Mutating a nanobody against an HTH crp-type domain

The nanobody covered a patch of an HTH crp-type domain-containing protein from Eubacteriales where helices, short strands and loops meet the end of the chain. The surface there was rich in leucine, with polar side chains and backbone groups around its rim.

Target sequence: MLNIVSMKNISLTQKIEFTSKRTTREKLLAYLATEAKKSGSSHFCIPFNRQELADYLSVERSAMSAELSKLRDDGVLKFHKNQFDLL

Starting nanobody: QVQLQQSGGGLVQAGGSLRLSCAASGRTSSINNMGWFRQAPGKEREFVGGIGLVIDFTTYADSVRGRFTISRDDAKATVYLQMNSLKPEDTAVYYCATIRRGGRPEEEEDAAIWGQGTQVTVSS

Structure prediction before any mutation:
């Protein structure tokens, strides 16, 4: 048996990953990272308006817009319409 | 506060490879992105590459694109610079740095906390 602290940390992390759905924030971040990688640039356009993106990610539009605003206010990204700059 | 400890580096023959490490300690959850810079003797410090830690992306200076790769190990709070196909002109002191909120990794003036620097020497 491994030490209790090590098992506890692994179990908590794995439980979060296995049993919880990704949050609106997590879905949005993963999507934007994927699009940046495909374009080879931290500046890119996406093929969706906000409602289409929310539908694609299976999230509420208002929640997604709030997360985008938080990311912008935190200096993580900029955006205008469908153009994004990862900072 | 955040501290950056660099390791790796040294002397290598042209065509060889090295991996530099930049381990962060302290309040590392506040770091949004990091940059790698280098300064050759008698030259200004220049951007090498950057990595986003909130949104996962990498960028590179044209002079190293295709040869250098930045990666991360979140469990160790460490960022790596894998340097392949090294050339004598890659000889420099290499620095990692955190980037201030709203800054860009390619902008040296946006760097906030700097590592101590690591010498890389590429002999022909």
């Amino acid at each position: 048996m491994l030490n209790i602290v090590s098992m506890k940390n692994i179990s908590l992390t794995q439980k979060i990953e296995f049993t919880s759905k990704r949050t609106t924030r997590e879905k949005l971040l993963a999507y934007l990272a994927t699009e940046a990688k495909k374009s080879g640039s931290s500046h890119f356009c996406i093929p969706f308006n906000r409602q289409e993106l929310a539908d694609y990610l299976s999230v509420e539009r208002s929640a997604m817009s709030a997360e985008l605003s938080k990311l912008r206010d935190d200096g993580v990204l900029k955006f205008h319409k469908n153009q994004f700059d990862l900072l | 506060q955040v501290q950056l400890q660099q390791s790796g580096g040294g002397l290598v023959q042209a065509g060889g490879s090295l991996r530099l490490s930049c381990a962060a300690s302290g309040r590392t959850s506040s770091i949004n992105n990091m940059g790698w810079f280098r300064q050759a003797p008698g030259k200004e410090r220049e951007f090498v590459g950057g990595i986003g830690l909130v949104i996962d992306f990498t960028t590179y200076a044209d002079s190293v694109r295709g040869r250098f790769t930045i990666s991360r190990d979140d469990a160790k709070a460490t960022v790596y610079l894998q340097m392949n196909s090294l050339k004598p002109e890659d000889t420099a002191v290499y620095y990692c740095a955190t980037i201030r909120r709203g800054g860009r990794p390619e902008e040296e003036e946006d760097a906030a906390i700097w590592g101590q620097g690591t010498q890389v020497t590429v002999s022909s």

No experiment stands behind the structures or binding outcomes here; all are computed predictions. Residues are numbered sequentially along each chain, not by an antibody scheme. Every mutation was made in the nanobody, on the running best, which at first was the starting design.

Variant 1. Leucine went in place of Val54, a CDR2 residue that packed against target Val76. The mutation was predicted to be affinity-reducing. The model could not place the nanobody with confidence, perhaps because the longer side chain crowded a snug site.

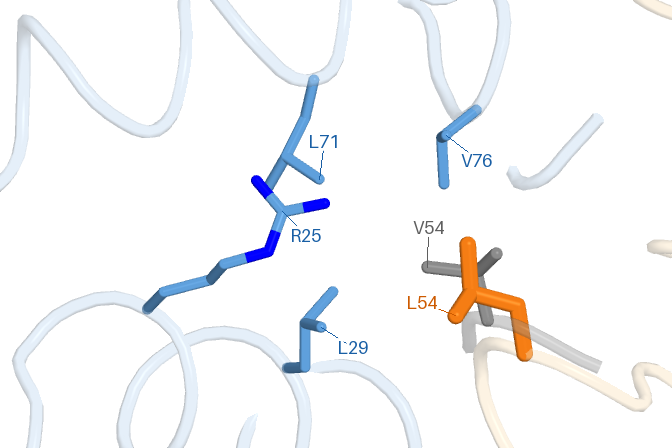
Leucine in place of Val54 near target Leu29 and Val76, with the old side chain gray, the new one orange and target residues blue. The close-ups each come from a single predicted structure, whose polar contacts are dashed; the text counts only contacts that most of the models share.

Variant 2. Serine in place of Thr59, which grazed target Ser42, came with tyrosine in place of Arg101, a CDR3 residue that hydrogen-bonded to the target's Asp74 backbone and packed on Asp74 and Gly75. In the model, the pair seemed to hurt binding. No reliable pose emerged. Losing arginine's hydrogen bond is a plausible cause, but neither mutation was tested alone.

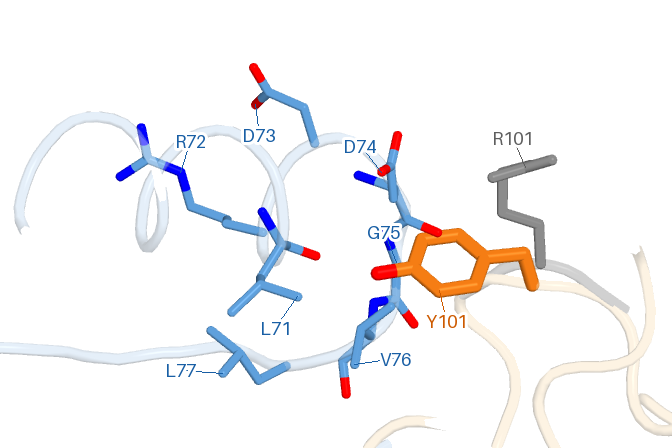
Tyrosine in place of Arg101, laid onto the earlier pose, near target Asp73, Asp74 and Gly75.

Variant 3. Glutamine went in place of Asn33, in CDR1, which hydrogen-bonded to the backbone of target Leu87. Carrying it, the modelled complex appeared less stable than the running best. Its arrangement was uncertain; an extra methylene may have pushed the amide out of register.

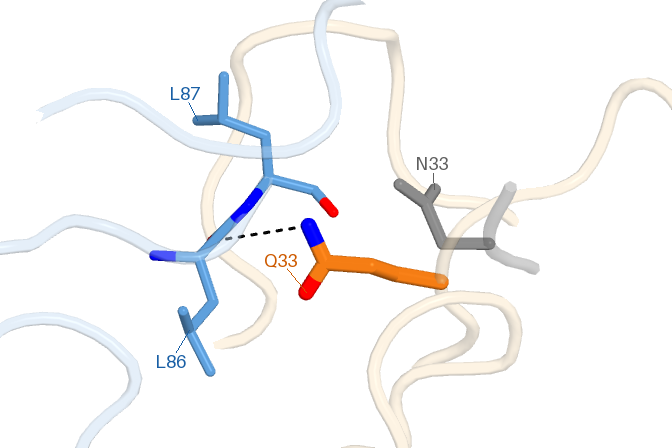
Glutamine in place of Asn33 beside target Leu86 and Leu87.

Variant 4. Serine in place of Asn32 was combined with valine in place of Ile55. Asn32 had brushed target Asp74, Gly75 and Val76, while Ile55 packed among Leu29, Leu32, Ala33, Val76 and Leu86. With both applied, predicted binding was reduced. There was no dependable pose to inspect, and the loss could not be assigned to either mutation.

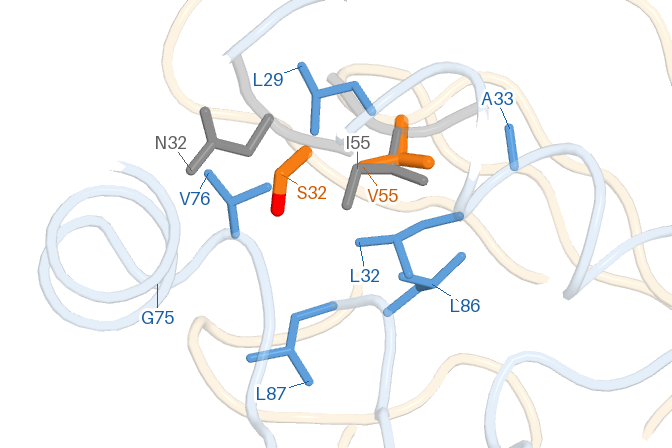
Valine in place of Ile55 and serine in place of Asn32, with target Leu29, Leu32, Gly75, Val76 and Leu86.

Variant 5. Aspartate went in place of Val54, the neighbor of target Val76. Computed target engagement fell relative to the running best. The nanobody found no convincing position, probably because a carboxylate is costly to bury against nonpolar side chains.

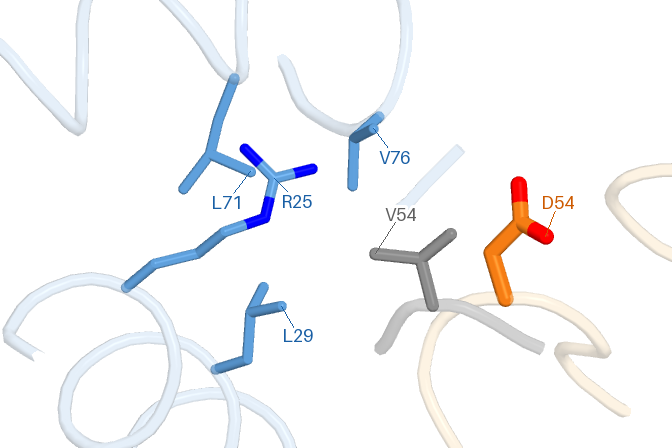
Aspartate in place of Val54 near target Arg25, Leu29 and Val76.

Variant 6. Methionine went in place of Phe57, in CDR2, which packed on target Ala36, Ser42 and Leu86. This variant was expected to bind about as well as the running best, and was not kept. Met57 retained only Ala36 and Ile55 lost target Leu32, but Asn32 gained a hydrogen bond to the target's Asp74 backbone, which may have compensated.

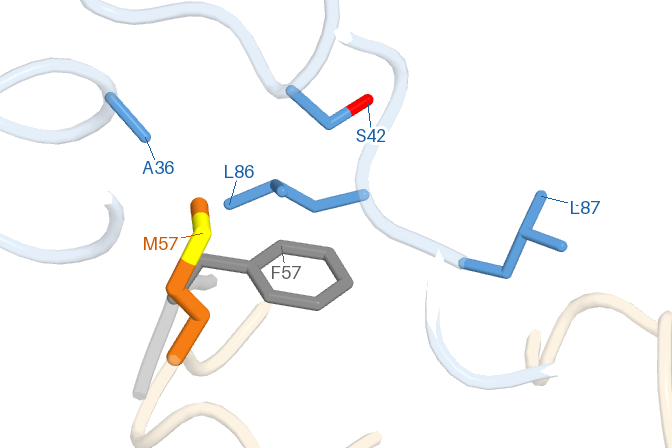
Methionine in place of Phe57 near target Ala36, Ser42 and Leu86.

Variant 7. Aspartate in place of Ile55, within the target's leucine cluster, came with asparagine in place of Thr59, which skimmed target Ser42. The pair was predicted to be affinity-reducing. No trustworthy pose resulted. A charge among leucines is the likelier culprit, though it was not isolated.

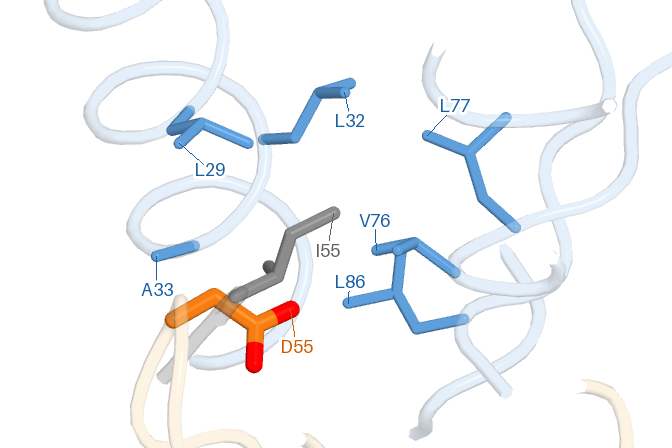
Aspartate in place of Ile55, laid onto the earlier pose, among target Leu29, Leu32 and Leu86.

Variant 8. Tryptophan went in place of Asp56, which only brushed target Ala33. It seemed to hurt modelled binding. The docking became uncertain, which so light a contact does not explain; the large indole may have disturbed CDR2.

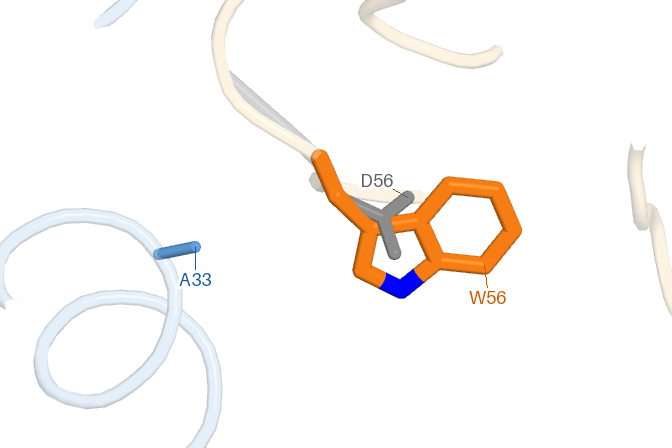
Tryptophan in place of Asp56 beside target Ala33.

Variant 9. Methionine in place of Ile55, amid the target's leucines, was paired with lysine in place of Gly102, which grazed target Gly75 and Leu87. Carrying both, the computed complex appeared less stable than the running best. It had no well-defined pose. Either the loss of isoleucine's branched shape or the loss of glycine's flexibility could have been responsible.

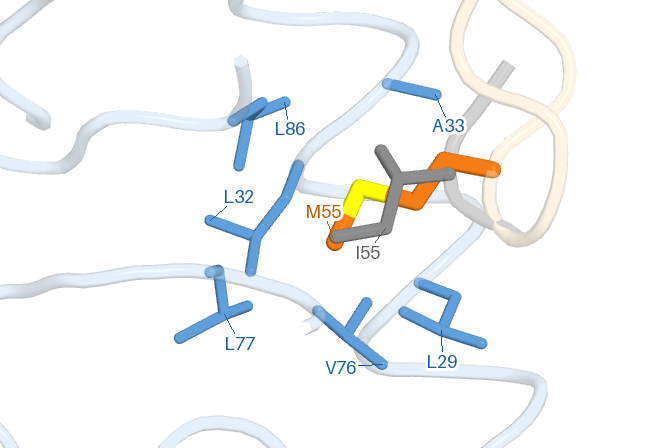
Methionine in place of Ile55 among target Leu29, Leu32, Val76 and Leu86.

Variant 10. Leucine alone went in place of Ile55, in that same hydrophobic cluster. With it applied, binding was predicted to be reduced. The model did not settle on a pose. Since the two residues are isomers, shape probably mattered: isoleucine branches at the beta carbon, and leucine one carbon farther out.

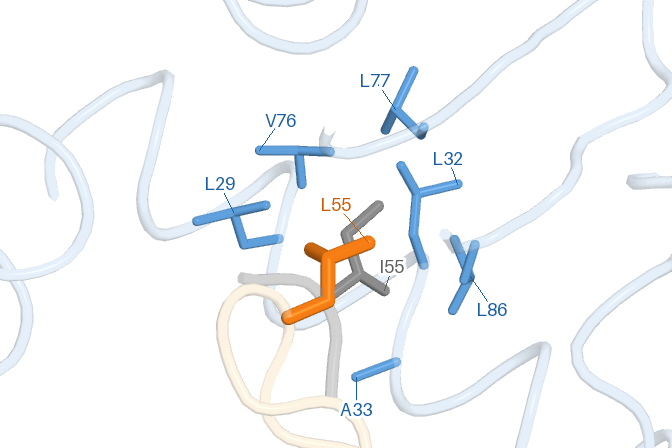
Leucine in place of Ile55 among target Leu29, Leu32, Ala33 and Leu86.

Variant 11. Serine went in place of Phe57, which lay over target Ala36, Ser42 and Leu86. Predicted engagement dropped below that of the running best. The placement was unreliable, presumably because a small polar side chain could not cover this surface.

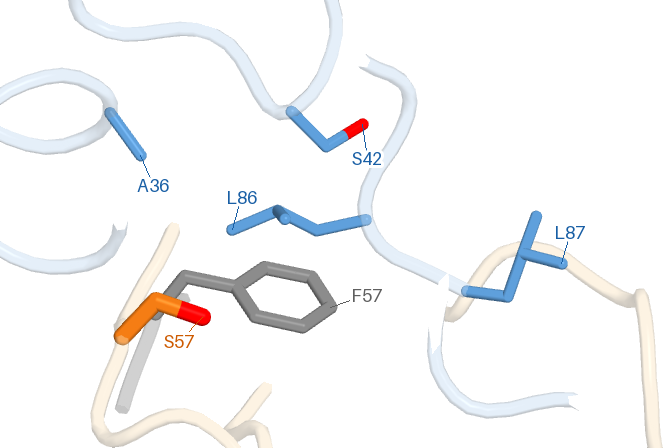
Serine in place of Phe57 near target Ala36, Ser42 and Leu86.

Variant 12. Leucine went in place of Gly103, a CDR3 residue in faint contact with target Leu87. This variant was expected to bind more tightly, and became the running best. Leu103 made no lasting target contact, but the pose shifted. Asn32 gained a hydrogen bond to the target's Asp74 backbone and packed on Val76. Asn33 traded its hydrogen bond to Leu87 for packing, and Arg101 lost its bond to Asp74. The benefit was probably indirect, through the loop's conformation.

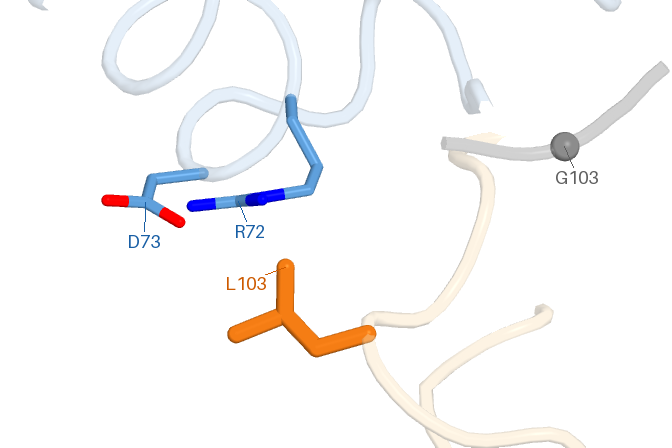
Leucine in place of Gly103, with the old binder laid onto the new pose, and target Arg72 and Asp73.

Variant 13. Arginine went in place of Gly52, a CDR2 residue with no persistent target contact. The mutation was predicted to be affinity-enhancing and was carried forward. Arg52 packed on target Leu86 and Leu87 and hydrogen-bonded to their backbone, apparently filling space that glycine had left empty. The pose moved again: Phe57 gained target Lys37 and Ser41, and Arg101 recovered its bond to Asp74. Asn32 lost its packing on Val76, as did Asn33 and Phe57 on Leu87.

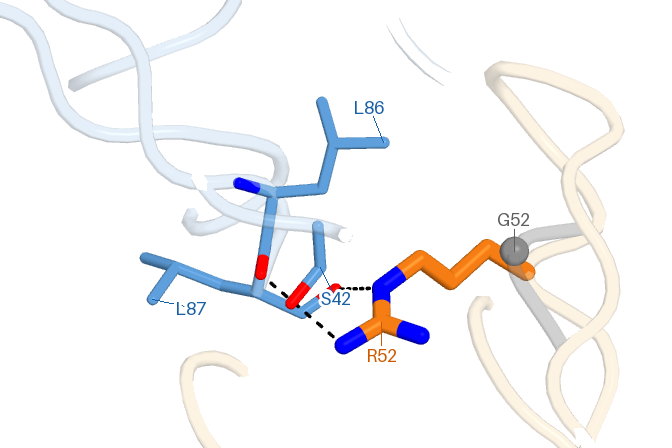
Arginine in place of Gly52 near target Ser42, Leu86 and Leu87.

Variant 14. Valine went in place of Ile55, which now packed on target Leu29, Leu32, Ala33 and Leu86. It seemed to help modelled binding, and was kept. Val55 gave up Leu29 and held the rest, so added contact does not explain the gain; a smaller beta-branched residue may have suited the shifted pose. Variant 4 had included the same mutation, but alongside Ser32 and on the starting design.

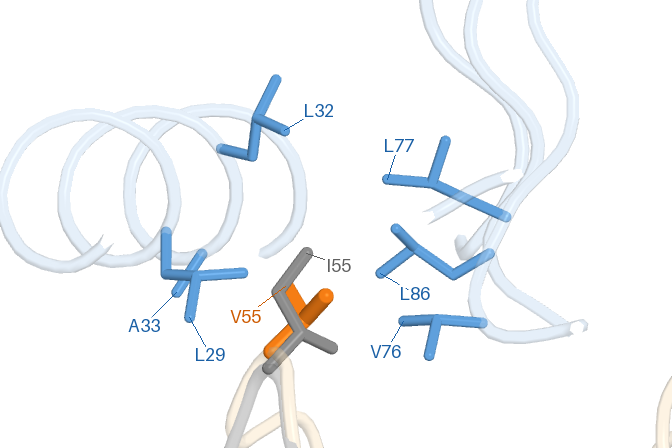
Valine in place of Ile55 among target Leu29, Leu32, Ala33 and Leu86.

Variant 15. Tyrosine in place of Arg52 came with phenylalanine in place of Asp56. Arg52 had hydrogen-bonded to the backbone of target Leu86 and Leu87 and packed on Leu86, while Asp56 skimmed Ala33 and Lys37. Carrying both, the modelled complex appeared far more stable, and became the running best. Tyr52 lacked those hydrogen bonds but packed on target Ser42, Leu86 and Leu87; Phe56 merely brushed Ala33. Asn32 added a hydrogen bond to the target's Gly75 backbone and packing on Val76, and Phe57 reached Gly40. Tyrosine's broad ring may have helped, though the two mutations were never separated.

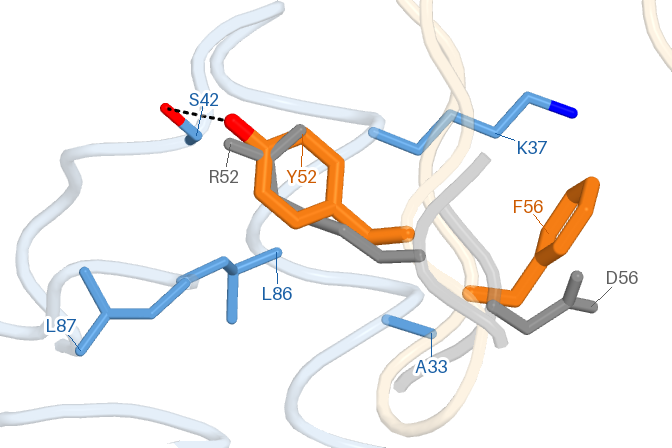
Tyrosine in place of Arg52 and phenylalanine in place of Asp56, with target Ala33, Lys37, Ser42, Leu86 and Leu87.

Variant 16. Leucine went in place of Phe56, which grazed target Ala33. With it applied, predicted binding was maintained, and the running best stood. Leu56 touched Ala33 just as lightly, suggesting that a ring was unnecessary there.

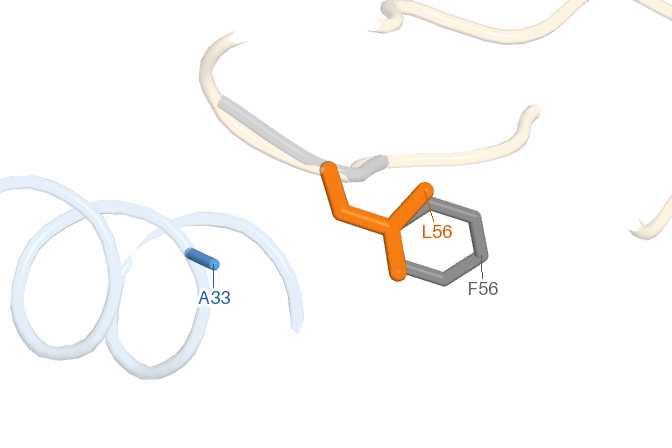
Leucine in place of Phe56 beside target Ala33.

Variant 17. Isoleucine in place of Val54, which now packed on target Leu29 and Val76, came with proline in place of Arg104, which formed a salt bridge with target Asp85. Computed engagement fell far below that of the running best. Ile54 kept valine's contacts, but Pro104 made no steady ones, and Asn32 lost its hold on target Asp74, Gly75 and Val76. The broken salt bridge and a constrained CDR3 are plausible causes, although extra bulk at position 54 may have contributed.

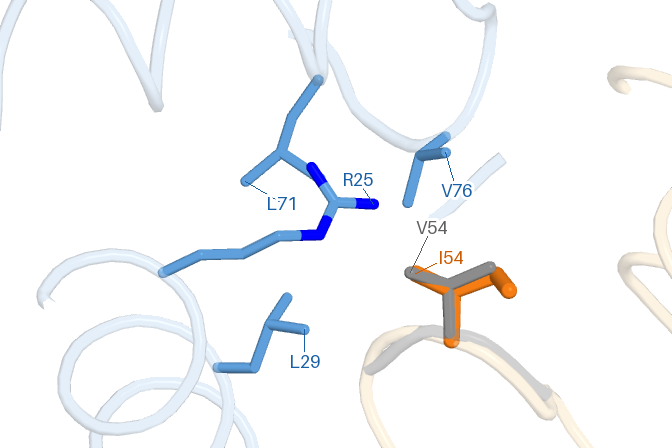
Isoleucine in place of Val54 near target Leu29, Leu71 and Val76.

Variant 18. Leucine went in place of Phe57, by now spread across target Ala36, Lys37, Gly40, Ser41, Ser42 and Leu86. This variant was expected to bind far less tightly than the running best. No credible pose remained. Leucine may have lacked the reach of a flat ring, or of the flexible methionine tolerated earlier.

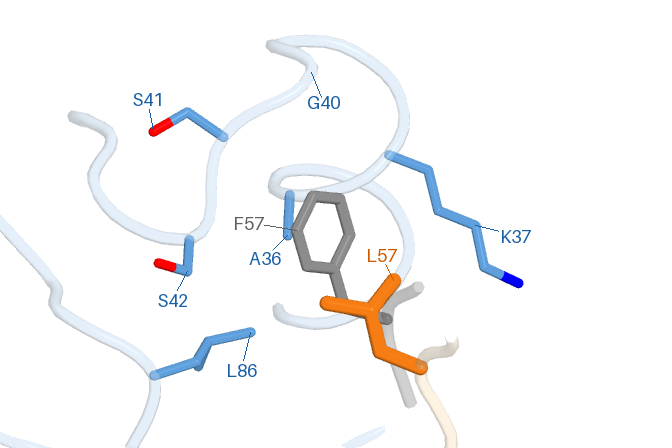
Leucine in place of Phe57 near target Ala36, Lys37, Ser42 and Leu86.

Variant 19. Tyrosine went in place of Phe56, at the edge of target Ala33. The mutation was predicted to be affinity-neutral and was not adopted. Tyr56 made the same glancing contact, its hydroxyl apparently adding little.

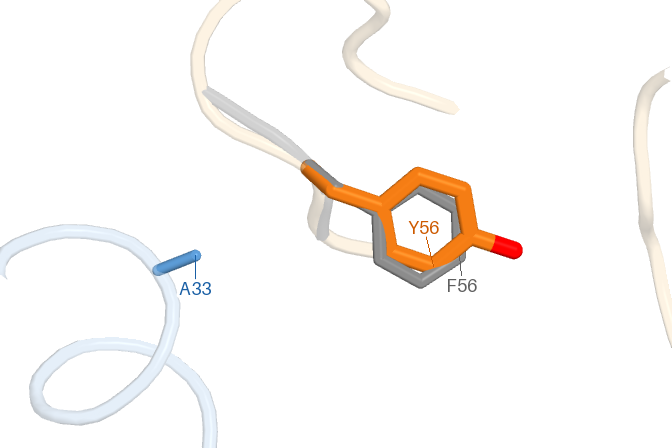
Tyrosine in place of Phe56 beside target Ala33.

The best design overall was variant 15, which differed from the start by Tyr52, Val55, Phe56 and Leu103. It had a confidently modelled interface and was predicted to bind far better than the starting nanobody.

Final nanobody: QVQLQQSGGGLVQAGGSLRLSCAASGRTSSINNMGWFRQAPGKEREFVGGIYLVVFFTTYADSVRGRFTISRDDAKATVYLQMNSLKPEDTAVYYCATIRRGLRPEEEEDAAIWGQGTQVTVSS

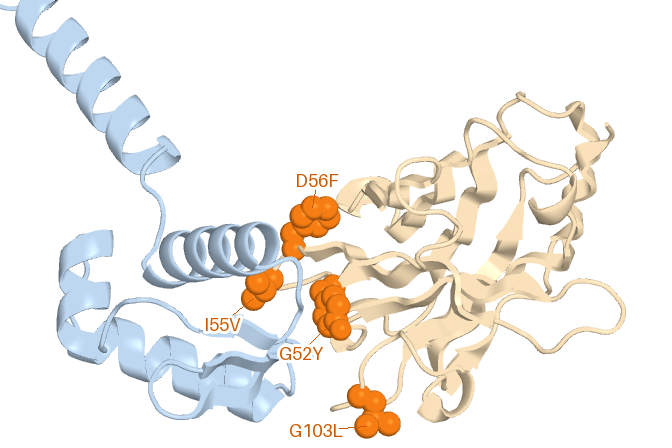
The final complex, with the target pale blue, the binder pale orange and side chains that differ from the start as orange spheres.

Against this target, the predictions favored a hydrophobic CDR2 core with closely fitted shapes. Small, beta-branched valines at binder positions 54 and 55 suited the patch formed by target Leu29, Leu32, Ala33, Val76 and Leu86. Position 57 favored phenylalanine across the Ala36 to Ser42 stretch. Position 52 favored a large side chain against target Leu86 and Leu87, with tyrosine in the best design. Peripheral position 56 accepted phenylalanine, leucine or tyrosine, and leucine at 103 seemed to help indirectly.

Around that core, the predictions favored keeping the polar anchors: binder Asn32 on the backbone of target Asp74 and Gly75, Asn33 on that of Leu87, Arg101 on that of Asp73 and Asp74, and Arg104 paired with Asp85. They argued against leucine at 54, 55 or 57, aspartate in the hydrophobic core, serine at 57, tryptophan at 56 and glutamine at 33. Replacing either anchoring arginine also looked unfavorable, though that was only tried alongside other mutations.